How can a binder grip a surface made mostly of loops, where aromatic rings sit among charged side chains? The rings offer nonpolar surface to bury, but any charge or backbone group covered along with them needs a partner to replace the water it loses. A site on a perlucin-like protein from the abalone Haliotis poses this problem.

The target sequence, which may be one domain of the protein, is: MTRASLLATVLVITTCLFTGRCQNGNLDRCPTQLNRGAYLKAFRDKCYDFVTYDDRTWNTAKMSCEGQGGSLAIITDQSTQDFILATIKNVGYTEKGMWIGLTDSENEGSWKWVKASTASYSNWERDHGGILGFAEDCALLRSVDGKWIELPCGVFWDTYGFICEYDMMSTTSSLPVMPKV

The starting binder, a nanobody, is: QVQLQESGGGLVQAGGSLRLSCAASGRTSDLTAMGWFRQAPGKEREFVATIKWRRDRTYYTDSVKGRFTISRDNAKNTVYLQMNSLKPDDTAVYYCAALDIGATSSYGPNYADYWGQGTQVTVSS

This is the structural model for those sequences.
Amino acid sequence: MTRASLLATVLVITTCLFTGRCQNGNLDRCPTQLNRGAYLKAFRDKCYDFVTYDDRTWNTAKMSCEGQGGSLAIITDQSTQDFILATIKNVGYTEKGMWIGLTDSENEGSWKWVKASTASYSNWERDHGGILGFAEDCALLRSVDGKWIELPCGVFWDTYGFICEYDMMSTTSSLPVMPKV
Amino acid sequence: QVQLQESGGGLVQAGGSLRLSCAASGRTSDLTAMGWFRQAPGKEREFVATIKWRRDRTYYTDSVKGRFTISRDNAKNTVYLQMNSLKPDDTAVYYCAALDIGATSSYGPNYADYWGQGTQVTVSS
């Protein structure tokens, strides 16, 4: 290999890593209406939009995710929890926490994910997430340690960023054929 | 830790104005929000206004919108509540509150990491 060929190879690899143009195919399977950038992440079979630039109550955050065809994030295992906490830190989110799709507002004292789940995984802070029915509460994933804390769903003191999740488009769904592919 | 000190309370005629101040001292680098709650005699403490640090966002309870303005002096770690067109129903002890990204304090019905001691606002008819 000549020096020119080696330099060209290094430049292409560097450009790929910095520009994201060699991005994995998982982001290509995210719904097309979602903005690609630092806040949209693929993990396993889902896409996650880390909405760090808008603060909402849990109620309006839920409506925002649903308005784009998704839901507030559902966390059913440790791997998903670890991915979410690491991403919050990597994107430099500096508020108390981010809303996730867990609430007891439909049945007081009965915590349910916004989409049906049979998983028993939880990451509650001590004395949070109890089954005793008091105020209607919603779950915030705390930025410092990833513990879930219960907060009022609709109080303006409790406005935070939020995480939407989306199903990936199936492999049988047609993506638009790119003209140059 | 963080200490919050309110000032500016007092007695004022209906239709008048007051300006409350809350100075934060101690380890303030991790504060993410400050705001005001109030408690009238025999009532639950209620949210009044907040300002978020990094996004410069403000929120108000409906009963004070258009009359109260929360603002912040970044250099002094101080927030202000300008209260105009005061009504007898605004009579309460006003508490400063703060959120700290690193704090993991226990919860009560008012979910703040730090509280001031309160300042009395009395609006006479």

Numbering runs sequentially along each chain and follows no antibody scheme. All structures and changes in binding here are computed predictions, unconfirmed by measurement.

At the start, the binder's framework residues F37 and F47, T50 in the CDR2 loop, and A97 and L99 in CDR3 all touch the target's W157. Binder K52 hydrogen-bonds to the backbone of target W157 and T159, while CDR3 also reaches target K96, H128 and R142. Each step modifies the best design so far and is compared with it.

## Step 1: position 50

In this model, swapping T to P at position 50 appears to leave the binder far worse at binding. Binder T50 lies against target W157, and with proline no reliable complex emerges. Proline lacks a backbone NH and restricts the chain, so it may distort this wall of the tryptophan's pocket. The swap is dropped.

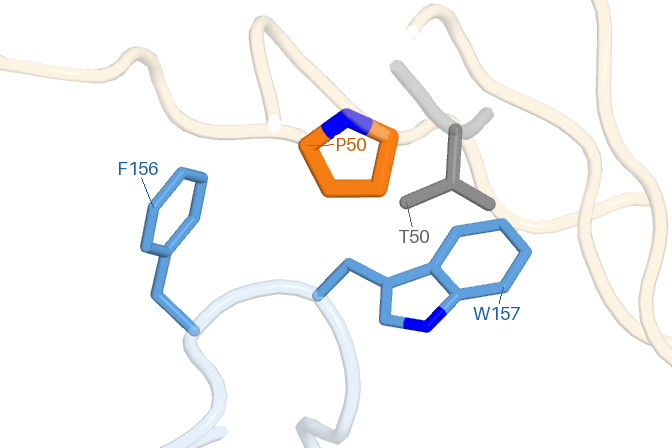
T to P at position 50 beside target F156 and W157, with the old side chain gray, the new one orange and the target's residues blue. Throughout, dashed lines are the polar contacts of just the one model drawn; some don't hold up in repeat predictions, and the text doesn't count them.

## Step 2: positions 101 and 102

With I to V at position 101 and G to L at position 102, both in CDR3, predicted affinity rises. I101 rests against target T94 and E95, whereas the shorter valine keeps only E95. Position 102 just grazes target V144 as either residue. The contacts do not explain the gain, and neither swap can be credited alone. Both are carried into the new best design so far.

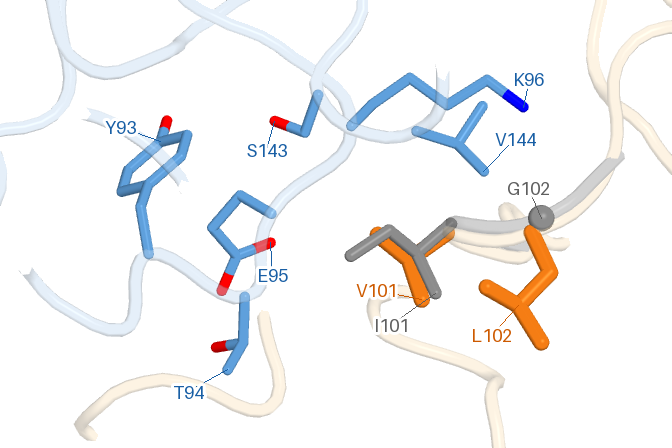
I to V at position 101 and G to L at position 102, near target T94, E95 and V144.

## Step 3: position 103

Following A to V at position 103, the modelled complex shows essentially unchanged binding. This CDR3 residue hydrogen-bonds to target K96 through its own backbone, which valine does as readily as alanine. The extra methyl groups find no new partner, and alanine stays.

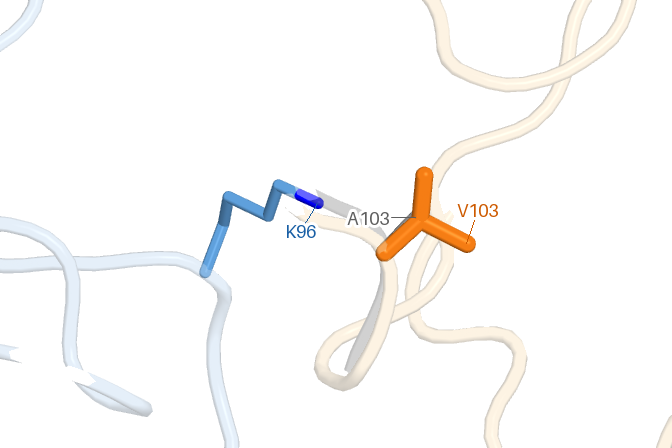
A to V at position 103, with target K96.

## Step 4: position 107

For the variant with Y to Q at position 107, predicted affinity decreases sharply. In the best design so far, this CDR3 tyrosine lies against target H128 and hydrogen-bonds to target E150. The glutamine variant has no dependable placement on the target. Glutamine can hydrogen-bond, but probably cannot replace a rigid ring with a precisely held hydroxyl. Tyrosine stays.

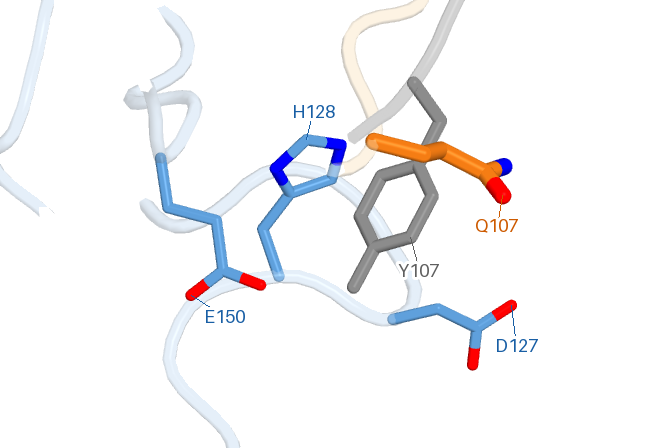
Y to Q at position 107, overlaid on the earlier pose near target H128 and E150.

## Step 5: positions 98 and 109

By the calculation, A to S at position 98 with P to E at position 109 appears neutral. Within CDR3, residue 98 only brushes target W157 either way, and glutamate takes over proline's contact with target F134, plausibly through its methylene groups. Binder Y107 gains contact with target I149, while binder T104 loses its backbone hydrogen bond to target R142. These changes may offset each other, and neither swap is kept.

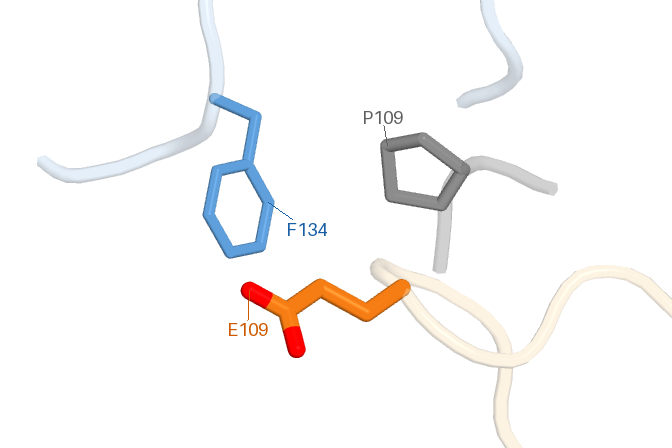
P to E at position 109 beside target F134, with the old binder overlaid on the new pose.

## Step 6: position 35

Swapping G to A at position 35 appears, in the model, to leave the binder much worse at binding. This CDR1 glycine lies at the edge of contact with target W157, and alanine yields no credible complex. Its methyl may take up room that the indole ring needs, so glycine's value could be the space it leaves. Glycine stays.

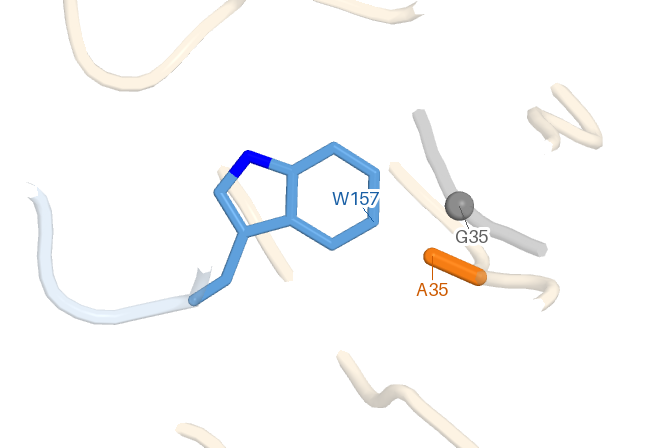
G to A at position 35, next to target W157.

## Step 7: positions 54 and 107

With R to E at position 54 and Y to W at position 107, computed affinity falls steeply. R54, in CDR2, hydrogen-bonds to the backbone of target T52 and rests on target E95, while Y107 meets target H128 and E150. The variant finds no convincing pose. Glutamate would put like charges together, and tryptophan is bulkier and lacks the hydroxyl. Either could be responsible, and both are dropped.

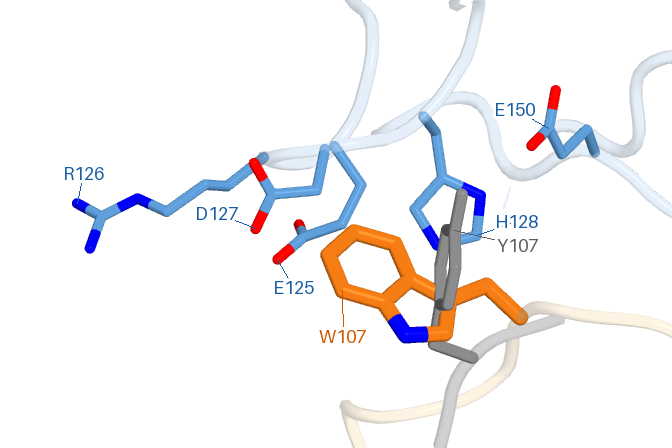
Y to W at position 107, overlaid on the earlier pose near target H128 and E150.

## Step 8: position 59

Following Y to N at position 59, the predicted complex shows severely impaired binding. The CDR2 tyrosine lies against target F156 and T159, which asparagine scarcely reaches. Binder K52 trades a hydrogen bond to target T159 for a salt bridge with target D55. Binder R55 gains a hydrogen bond to the backbone of target T52, and binder T104 loses its bond to target R142. The new polar contacts apparently cannot make up for the ring's broad coverage, so tyrosine stays.

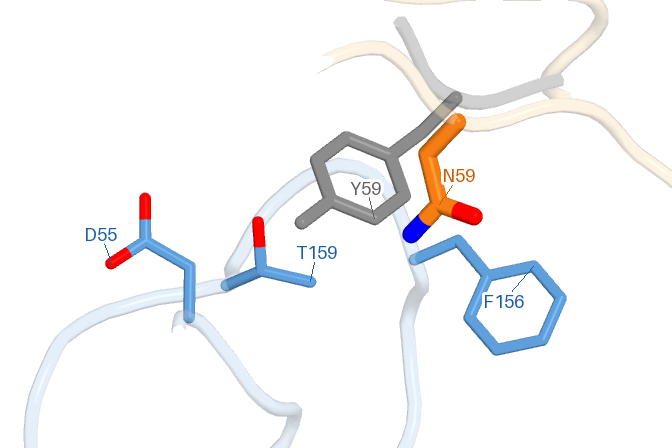
Y to N at position 59, with target D55, F156 and T159.

## Step 9: positions 106 and 113

The variant with S to T at position 106 and D to Y at position 113 has greatly decreased predicted affinity. In CDR3, S106 only skims target H128, whereas D113 forms a salt bridge with target K96. No trustworthy complex emerges after the swaps. Losing the lysine's charge partner is a plausible cause, though threonine may contribute. Neither is kept.

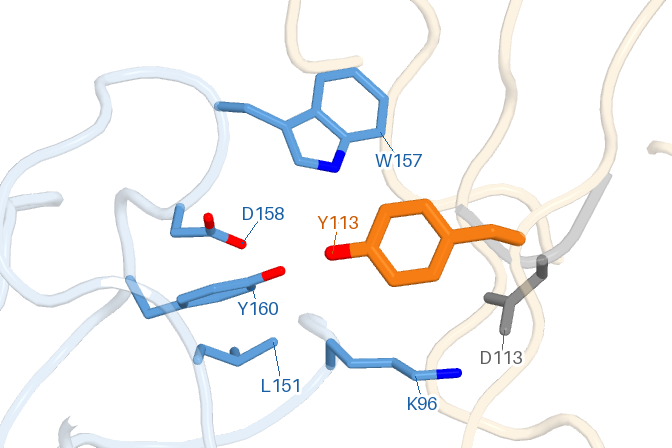
D to Y at position 113, overlaid on the earlier pose near target K96, W157 and Y160.

## Step 10: positions 34 and 104

According to the prediction, M to T at position 34 with T to G at position 104 badly compromises binding. M34, in CDR1, hardly meets target W157. T104, in CDR3, leans on target R142 and hydrogen-bonds to it through the binder's backbone. The variant cannot be placed with confidence. Glycine may loosen the loop, or threonine may disturb the nanobody's core, where this methionine usually points. Both are dropped.

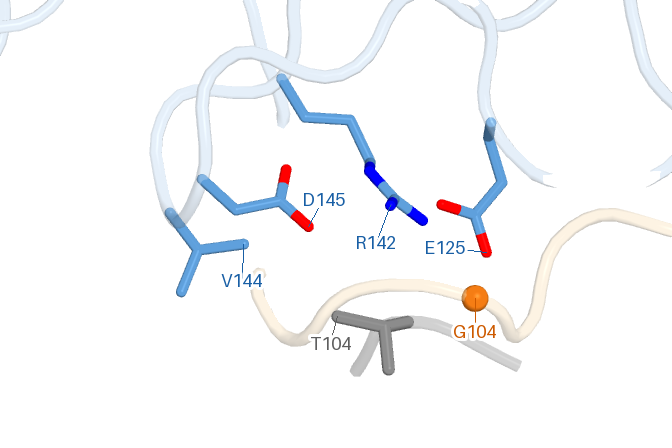
T to G at position 104, near target R142, V144 and D145.

## Step 11: positions 99 and 111

In this model, L to W at position 99 with Y to N at position 111 appears to leave binding far weaker. Both CDR3 residues meet target W157, L99 by packing and Y111 through its own backbone hydrogen bond. The variant gives no reliable pose. A second indole might crowd the target's, although the pair leaves the cause open. Neither swap is kept.

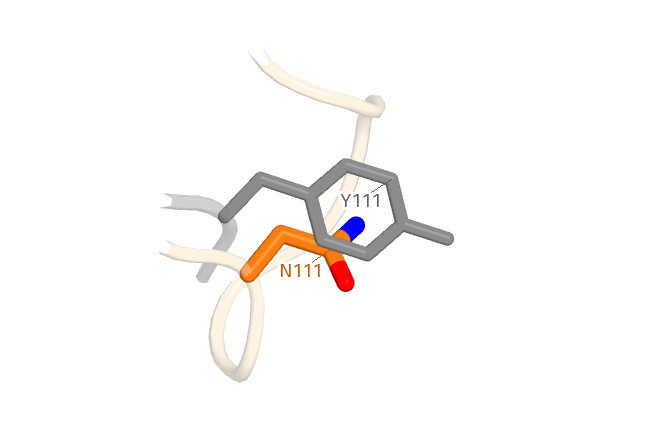
Y to N at position 111, with no target residue close enough to be drawn.

## Step 12: positions 103 and 107

With A to F at position 103 and Y to R at position 107, expected affinity falls a long way. No dependable complex remains to show what becomes of A103's backbone bond to target K96, or of Y107's contacts with target H128 and E150. Arginine could in principle pair with E150, yet glutamine, tryptophan and arginine at 107 all accompany large predicted losses. That suggests a specific fit for tyrosine, though phenylalanine's bulk may also matter here. Both swaps are dropped.

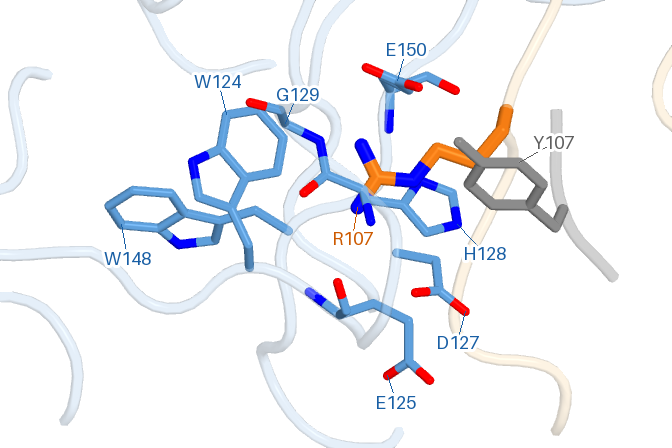
Y to R at position 107, overlaid on the earlier pose near target E125, H128 and E150.

## Step 13: position 99

Following L to I at position 99, the modelled complex shows improved binding. Leucine touches target W157, while isoleucine touches both W157 and target K96. Binder R55 also gains a hydrogen bond to the backbone of target Y53. The two side chains are isomers, so shape is the likely explanation: branching nearer the backbone may fill the space between the indole and the lysine more snugly. This becomes the best design so far.

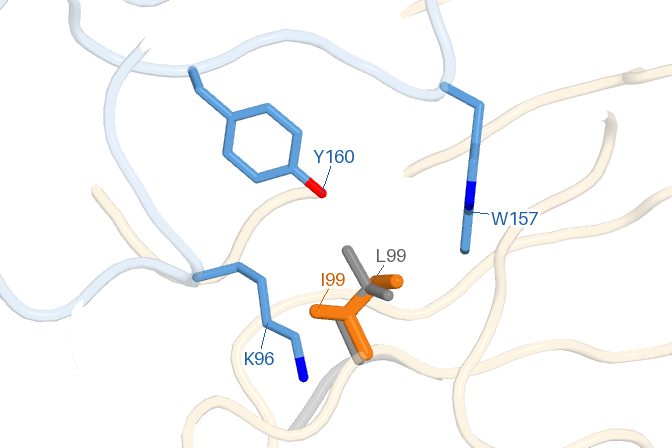
L to I at position 99, among target K96, W157 and Y160.

## Step 14: position 101

For the variant with V to P at position 101, predicted affinity decreases. Valine rests on target E95, and proline touches both E95 and target K96, so the contacts alone do not account for the loss. Proline may strain the stretch where binder D100 and A103 offer their backbones to K96. Valine stays.

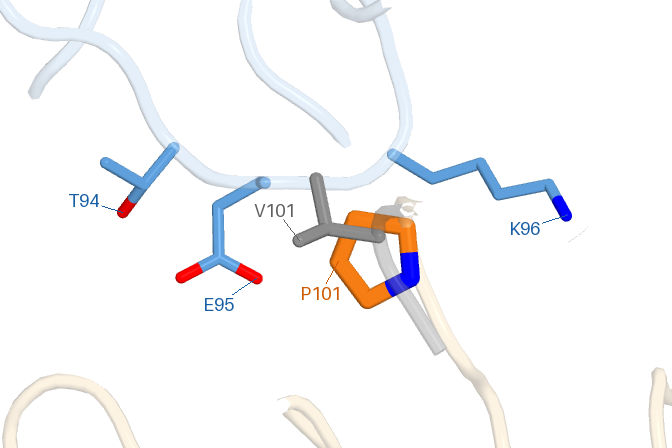
V to P at position 101, with target T94, E95 and K96.

## Step 15: positions 104 and 111

By the calculation, T to V at position 104 with Y to G at position 111 appears neutral. Valine, shaped much like threonine, still leans on target R142, though the backbone hydrogen bond disappears. Glycine gives up tyrosine's packing against target K96, I149 and L151, along with its backbone bond to target W157.

Binder N110 now bonds to W157 through its backbone, which may compensate. The ring at 111 therefore seems dispensable in this setting, a caution against blaming its loss for step 11. Neither swap is adopted.

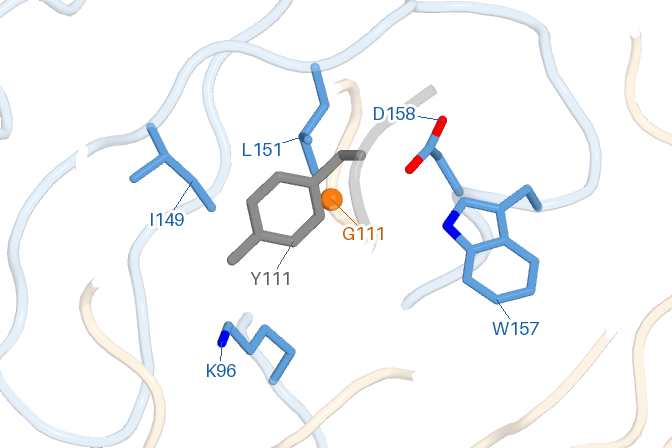
Y to G at position 111, near target K96, I149, L151 and W157.

## Step 16: position 103 with I99 in place

Swapping A to V at position 103 appears to leave the modelled binder no better or worse at binding. As in step 3, the backbone bond to target K96 survives. Binder Y59 gains a hydrogen bond to the backbone of target D55, while binder V101 loses contact with target E95. Either small side chain seems to serve, and alanine stays.

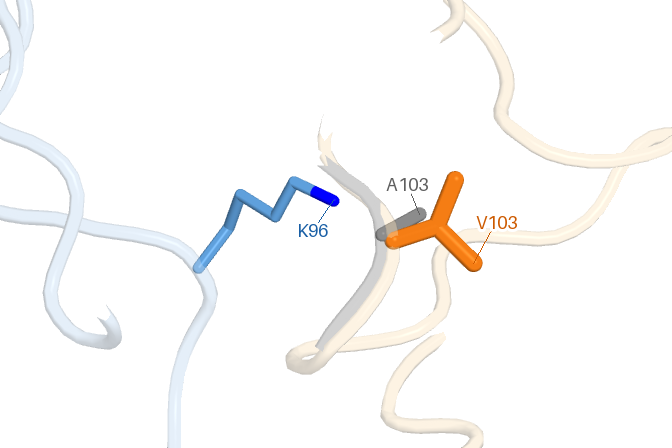
A to V at position 103, beside target K96.

## Step 17: positions 54 and 113

With R to T at position 54 and D to E at position 113, predicted affinity falls heavily. In the best design so far, R54 forms salt bridges with target D55 and E95 and bonds to the backbone of target T52. Threonine keeps only the packing on E95. Glutamate at 113 retains aspartate's charge but makes no steady contact, so the bridge to target K96 goes too.

The pose shifts. Binder A33, R55 and R57 pick up target W157, E95 and T52 respectively, but binder F47 and K52 lose their contacts with W157, and R55 loses its bond to target Y53. Broken charge pairs may unseat the binder, though the swaps cannot be separated. Both are dropped.

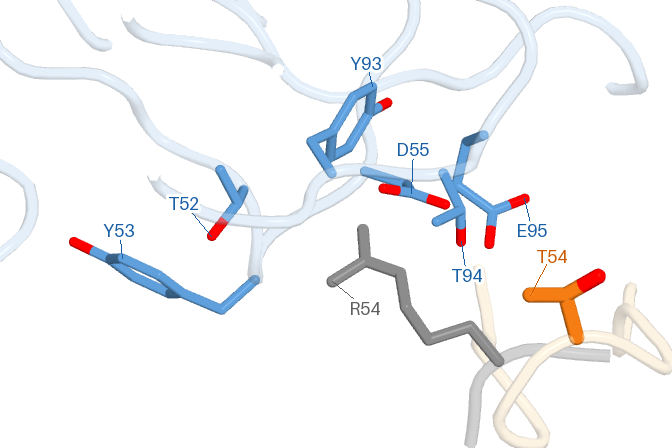
R to T at position 54, near target T52, D55 and E95.

## The resulting design

The best design overall comes from step 13 and carries L to I at position 99, I to V at position 101 and G to L at position 102. It is predicted to bind better than the start, with a confidently modelled interface.

Its sequence is: QVQLQESGGGLVQAGGSLRLSCAASGRTSDLTAMGWFRQAPGKEREFVATIKWRRDRTYYTDSVKGRFTISRDNAKNTVYLQMNSLKPDDTAVYYCAAIDVLATSSYGPNYADYWGQGTQVTVSS

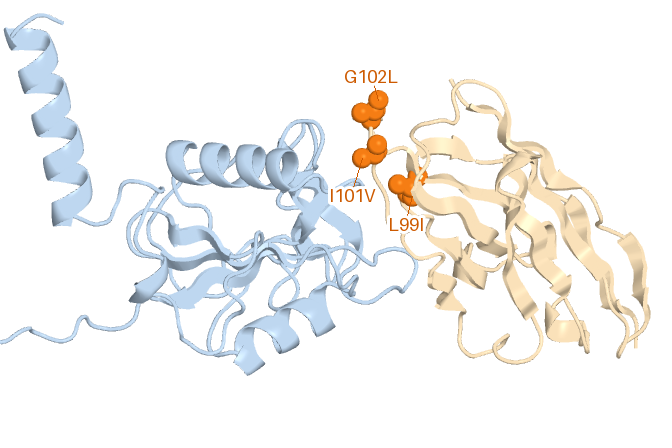
The whole final complex, with the target pale blue, the binder pale orange and the side chains that differ from the start as orange spheres.

## What this target wants

The predictions favor a close-fitting pocket for target W157, lined by binder F37, F47, T50, A97 and I99, with glycine at 35 and K52 bonding to the target's backbone. Isoleucine at 99 is the only swap that improves predicted binding on its own, while V101 and L102 are favored as a pair.

Around the pocket, the predictions favor tyrosine at 59 against target F156 and T159, and tyrosine at 107 against target H128. They also support arginine at 54 facing target D55 and E95, and aspartate at 113 facing target K96, although these were only changed in paired swaps. Binder positions 100 and 103 hold K96 through their backbones, with alanine or valine acceptable at 103. Positions 98, 104, 109 and 111 tolerate certain paired changes without gain.

On this computed evidence, avoid proline at 50 or 101, added bulk at 35, and small polar replacements for the tyrosines at 59 and 107. Treat any swap that breaks the charge pairs at 54 and 113 as a risk, even one that preserves the charge.